The binder covered a surface of the bacterial small ribosomal subunit protein bS16 made up of strands, neighbouring loops and a helical stretch, where basic side chains lay around a hydrophobic patch. It was a 72-residue minibinder that met this surface with its first and third helices. All structures and effects described here came from computation, not experiment.

Target sequence: MAVVIRLSRKGQKKRPFYRLVAAEKGSKRDGRFLEILGTYNPMLEEEKENLPKISLKEDRIQYWLGNGALPTKVARSVIFKGSETLKKEITETENARIEKKRAKRKARAAKQKSAA

Starting binder sequence: DVSEEYWDRAVEDIYEIVMDIAKKEKLTLKIVKKVIKDYLKNEAPDIDLSDFEIKALTYLIYPLVIHEMANQ

Computed backbone of the complex, before any changes:
Amino acid sequence: MAVVIRLSRKGQKKRPFYRLVAAEKGSKRDGRFLEILGTYNPMLEEEKENLPKISLKEDRIQYWLGNGALPTKVARSVIFKGSETLKKEITETENARIEKKRAKRKARAAKQKSAA
Amino acid sequence: DVSEEYWDRAVEDIYEIVMDIAKKEKLTLKIVKKVIKDYLKNEAPDIDLSDFEIKALTYLIYPLVIHEMANQ
Repeated sequence: MAVVIRLSRKGQKKRPFYRLVAAEKGSKRDGRFLEILGTYNPMLEEEKENLPKISLKEDRIQYWLGNGALPTKVARSVIFKGSETLKKEITETENARIEKKRAKRKARAAKQKSAA
Repeated sequence: DVSEEYWDRAVEDIYEIVMDIAKKEKLTLKIVKKVIKDYLKNEAPDIDLSDFEIKALTYLIYPLVIHEMANQ
């Protein structure tokens, strides 16, 4: 089962607000999701309403990422803006994957060169 | 009226277009709003947004791109 982390539009036309959700990839018309991971309200006036624009359930996001869930680019950007902890962890995971691919390519190229 | 997948694709496309512009020139709210309007007219005509909804989407996209560019 492929899980994505994406934004889902909610609220009223005059007060739209977004949820960060874990959802099955390809889940379409019913708009179903597996879990709510946070909220983003870009129109919120933080000083006036004394509430943050972004609120994240960091432990639940960590859980889904650890189980292979992939955030969309916009969802990733919301997470990065809302949590320096998650930004660091995601960046480290992405960097580790890049280094694994580089090492694998180097090993493959070295094998082909020595076989000539 | 439109599917979550179709809306998500439109938002992801708009984000990438704005990111590409931000790499080349200084980003403004007016630029983001124009990208949204042009995209909806040309690429996603089934997504019908009011002027207020376009403003809300502008305020979703603009700060995310500014933050991403600052973290170069």

Each design made one edit to the best design so far and was compared with it.

The first design carried L60->Y, and its predicted binding outlook was strongly negative. On the binder's third helix, L60 had rested against the target's L7, Y18 and Y40. With tyrosine, the binder could not be placed reliably. A larger ring with a polar tip probably did not fit this hydrophobic site.

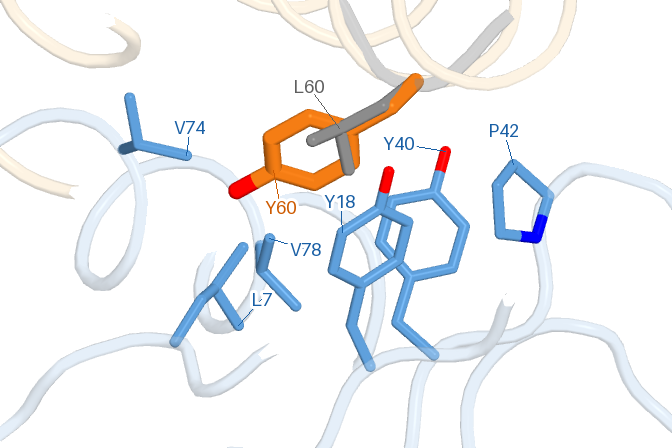
L60->Y laid onto the earlier pose near the target's L7, Y18 and Y40, with the old side chain gray, the new one orange and target residues blue. Each close-up shows one of several predicted models, with close polar atoms joined by dashes; the text counts only contacts that most of the models share.

N71->H appeared to leave predicted binding unaffected. At the end of the third helix, N71 had touched and hydrogen-bonded to the target's K87, which histidine only grazed. That peripheral bond seemed dispensable, and N71 stayed.

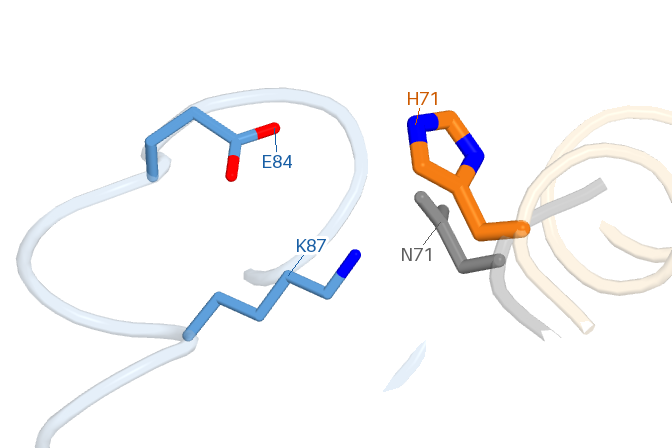
N71->H beside the target's E84 and K87.

The computed outcome of Y15->E was a large loss of binding. Y15, on the first helix, had lain across the target's K73, V74 and S77, and the glutamate design had no dependable pose. An acid might have suited the nearby lysine, but it probably could not replace the ring's broad cover.

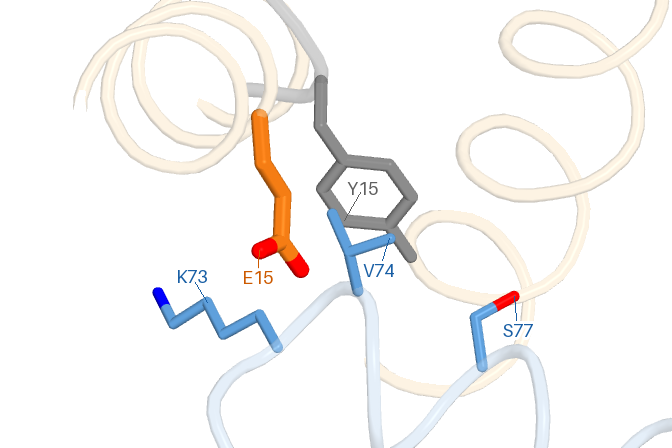
Y15->E with the target's K73, V74 and S77.

By the calculations, K55->Y appeared neutral. Both side chains leaned on the target's M43 from the third helix, although the binder's L64 lost touch with the target's K81. The methionine seemed content with either a lysine's carbon chain or a ring, and K55 stayed.

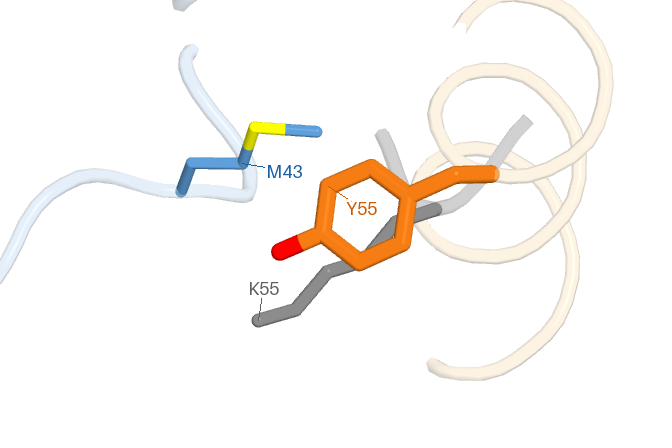
K55->Y next to the target's M43.

The binder was next altered by L64->I, and its modelled grip tightened. Leucine, on the third helix, had contacted the target's Y40, S77, V78 and K81. Isoleucine kept S77 and V78 but exchanged the others for V74. The binder's P63 also reached the target's K81, and its E68 hydrogen-bonded to the target's S77. Branching closer to the backbone may have seated the helix better against the valines. This became the best design so far.

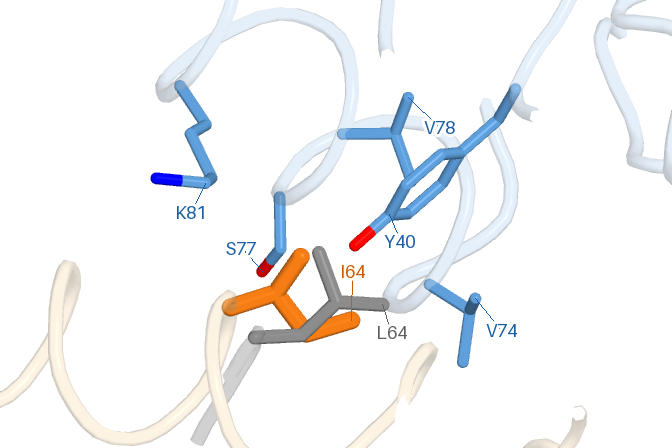
L64->I among the target's Y40, V74, S77, V78 and K81.

Much weaker binding was computed for E53->N. The third-helix glutamate had lain against the target's K13 and P16, whereas asparagine merely brushed R9. The binder's E4 and D8 also lost close contact with the target's R6. A shorter, uncharged side chain was plausibly a poor match for this basic region.

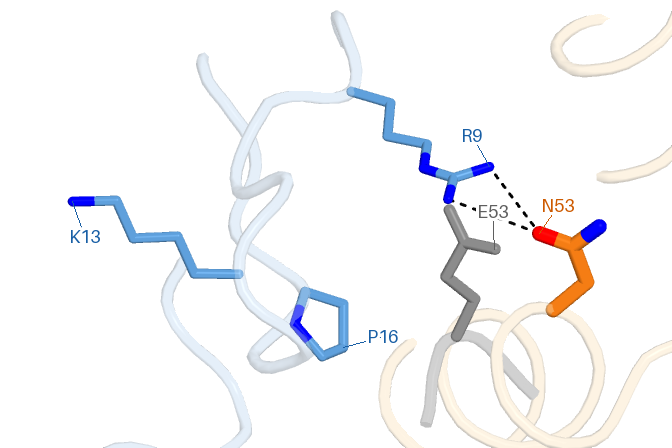
E53->N near the target's R9, K13 and P16.

For I61->R, the predicted outlook was sharply negative. I61, on the third helix, had scarcely reached the target's V74, yet arginine left the binder without a credible pose. So faint a contact did not explain the result. The isoleucine may have supported the binder's own fold.

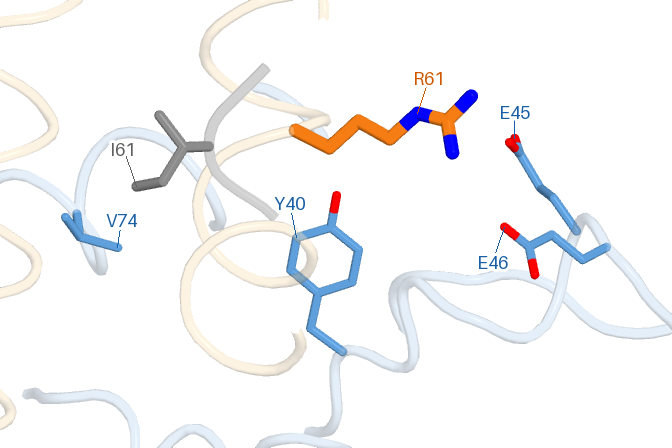
I61->R laid onto the earlier pose near the target's Y40, E45, E46 and V74.

S50->L appeared to impair predicted binding. From a binder loop, serine had hydrogen-bonded to the backbone of the target's K13. Leucine, lacking a hydroxyl, made no lasting contact. The binder's E4 also traded its salt bridge with the target's R6 for one with K10, suggesting that the binder had shifted.

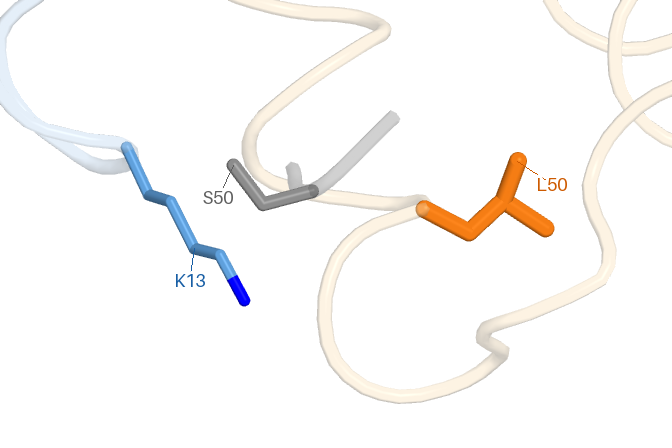
S50->L beside the target's K13.

The modelled outcome of E4->D was a gain in binding. Early in the first helix, glutamate had formed salt bridges with the target's R6 and R9. Aspartate kept only the R6 pairing, while the binder's Y59 gained contact with the target's P42. The shorter acid may have held R6 with less flexibility, though the contacts did not settle this. The edit joined I64 in the best design so far.

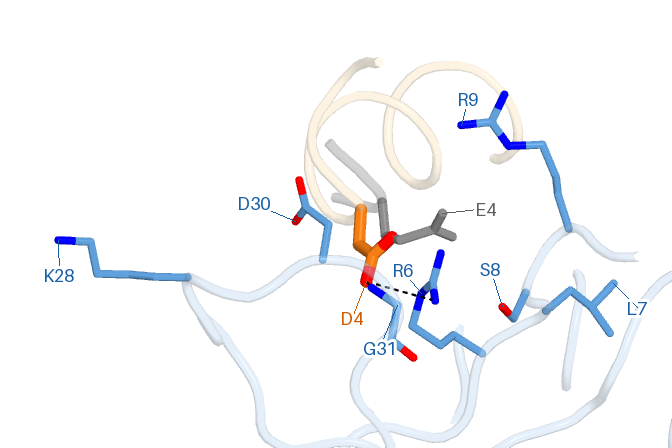
E4->D with the target's R6, R9 and surrounding residues.

According to the modelling, Y15->L severely compromised binding. Tyrosine had covered the target's K73, V74 and S77 and hydrogen-bonded to S77, but leucine reached only K73. The binder's I64 also lost the target's V74 and V78. Together with the glutamate result, this suggested that neither charge nor hydrophobicity alone could replace the ring and its hydroxyl.

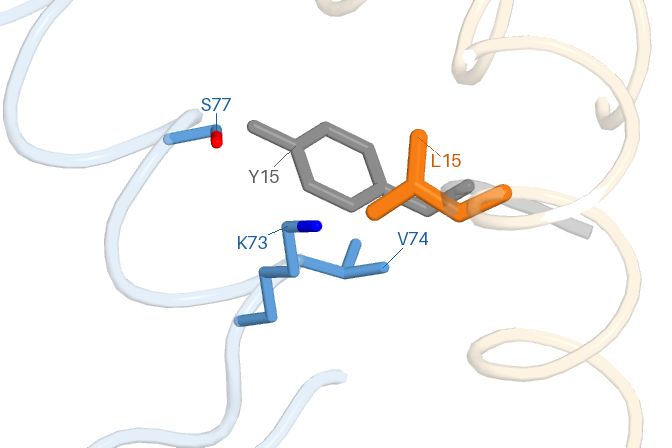
Y15->L with the target's K73, V74 and S77.

With E16->D, the binder's predicted grip stayed about as it was. The shorter acid on the first helix no longer lay along the target's K73 but kept the salt bridge to it. Charge seemed to matter more than length, and the edit was not carried forward.

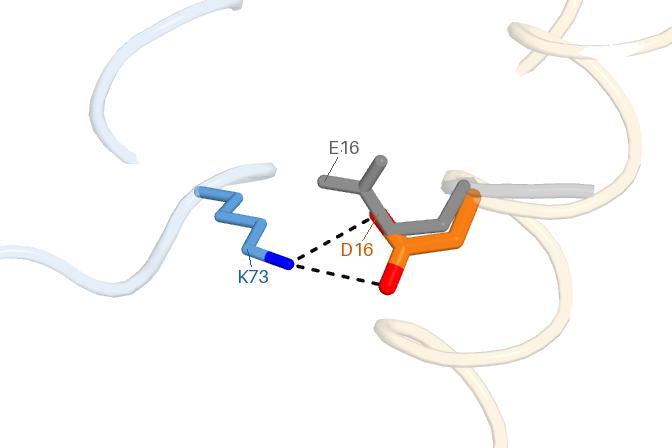
E16->D facing the target's K73.

Essentially unaltered binding was computed for E12->D. On the first helix, both acids touched the target's T72 and K73 and hydrogen-bonded to the backbone of K73 and V74. Aspartate gave up the hydrogen bond to T72, so capping the target's backbone was probably the main job here. E12 stayed.

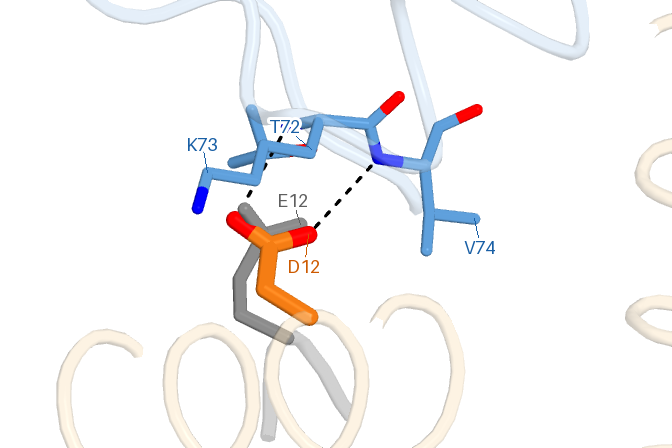
E12->D against the target's T72, K73 and V74.

The predicted outlook for W7->F was negative. Phenylalanine, like tryptophan, lay against the target's R9 from the first helix. However, the binder's D8 lost its salt bridge with the target's R6, and D4 lost close contact with R6 while bonding to the target's S8. The smaller ring may have let this end of the helix slip.

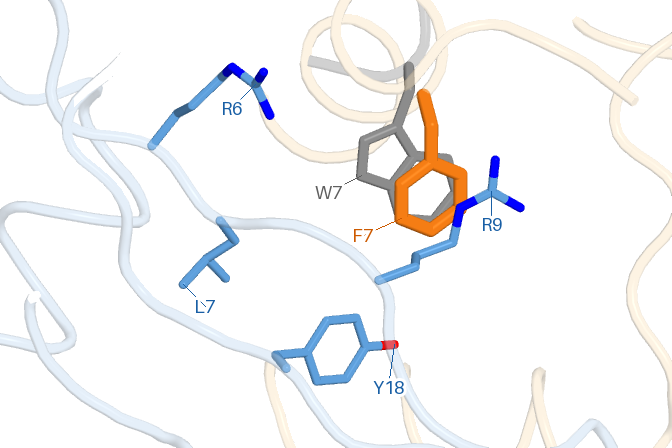
W7->F near the target's R6, L7, R9 and Y18.

W7->L likewise appeared to weaken modelled binding. Leucine still met the target's R9, but the same R6 contacts disappeared, and the binder's I64 left the target's V74. Since aromatic and aliphatic replacements fared alike, tryptophan's size probably helped keep the neighbouring acids in position.

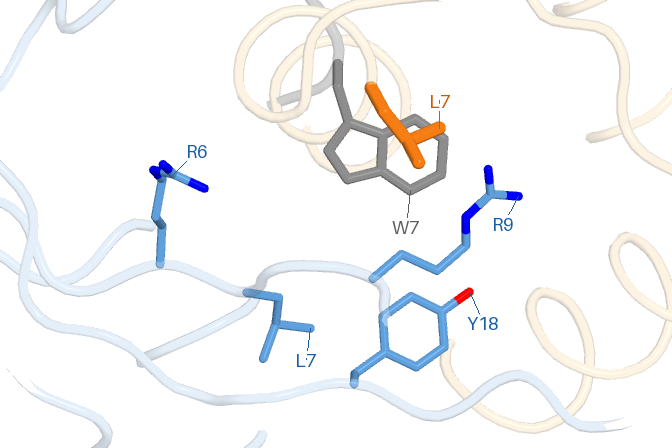
W7->L near the target's R6, L7, R9 and Y18.

The predicted outcome of D4->S was a steep loss of binding. Serine still touched the target's R6 and added hydrogen bonds to the backbone of S27, but the salt bridge was gone. The binder's W7 also came away from the target's R9. Neutral hydrogen bonds apparently could not replace the charge pair.

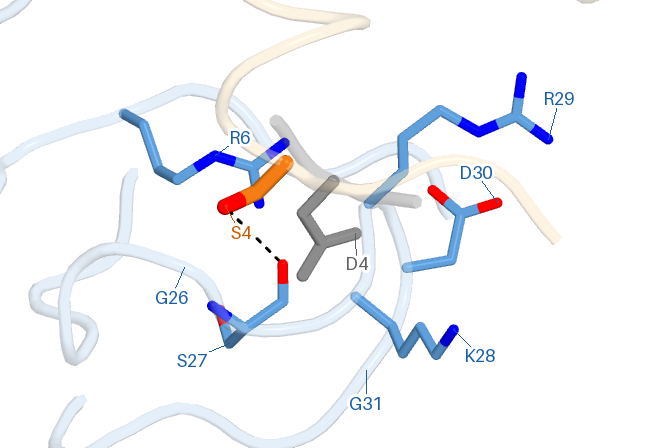
D4->S between the target's R6 and the stretch from G26 to G31.

In the calculations, S3->I appeared to damage binding badly. Neither residue made persistent target contact from the loop before the first helix, yet the binder's D4 lost its salt bridge with the target's R6, and D8 lost close contact there. Serine often caps the start of a helix, so the effect may have come through the binder's own shape.

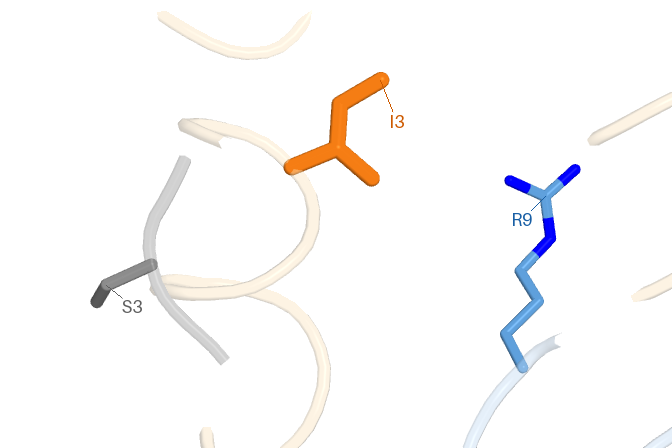
S3->I near the target's R9, with the old binder laid onto the new pose.

When the binder was altered by D4->L, its predicted grip loosened greatly. Leucine abandoned the target's R6 and lay against G31 instead. As with serine, the likely cause was the missing negative charge.

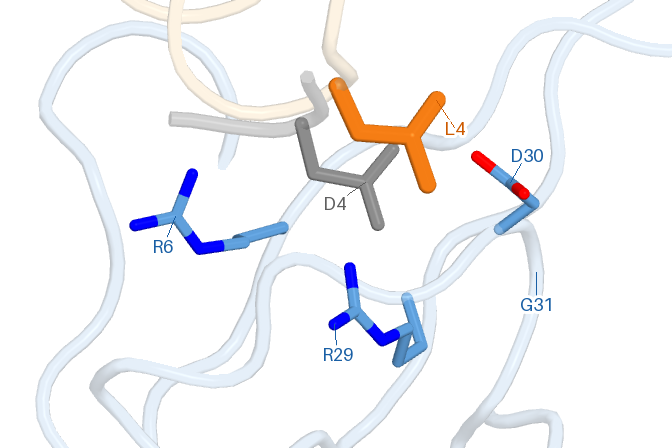
D4->L near the target's R6, R29, D30 and G31.

The best design overall combined L64->I and E4->D. It had a confidently modelled interface and was predicted to bind far better than the starting binder.

Final binder sequence: DVSDEYWDRAVEDIYEIVMDIAKKEKLTLKIVKKVIKDYLKNEAPDIDLSDFEIKALTYLIYPIVIHEMANQ

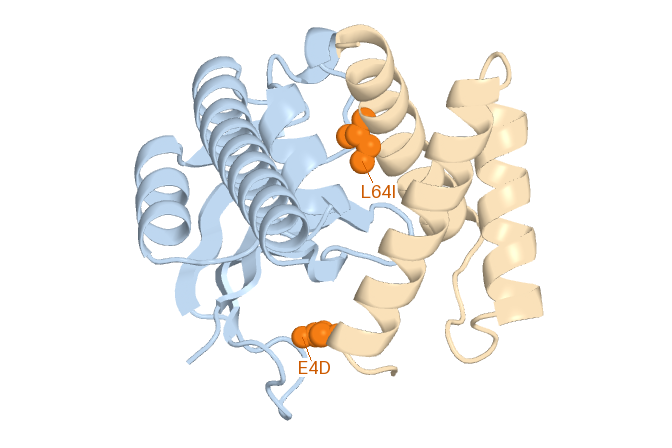
The final complex, with the target pale blue, the binder pale orange and the side chains changed by E4->D and L64->I as orange spheres.

The predictions favored a binder that paired acids with the target's basic residues around a closely fitted hydrophobic centre. At that centre, they favored the binder's L60 against the target's L7, Y18 and Y40, I64 against its V74 and V78, and Y15 across its K73, V74 and S77. The target's R6 called for an acid at binder position 4, preferably aspartate, with W7 nearby against the target's R9. Either acid served at binder positions 12 and 16, facing the target's backbone and K73, while positions 55 and 71 tolerated the replacements tried. The predictions argued against neutral residues at binder positions 4 and 53, smaller ones at 7 and 15, and tyrosine at 60. They also favored keeping the binder's S3, S50 and I61, which mattered despite making little direct contact.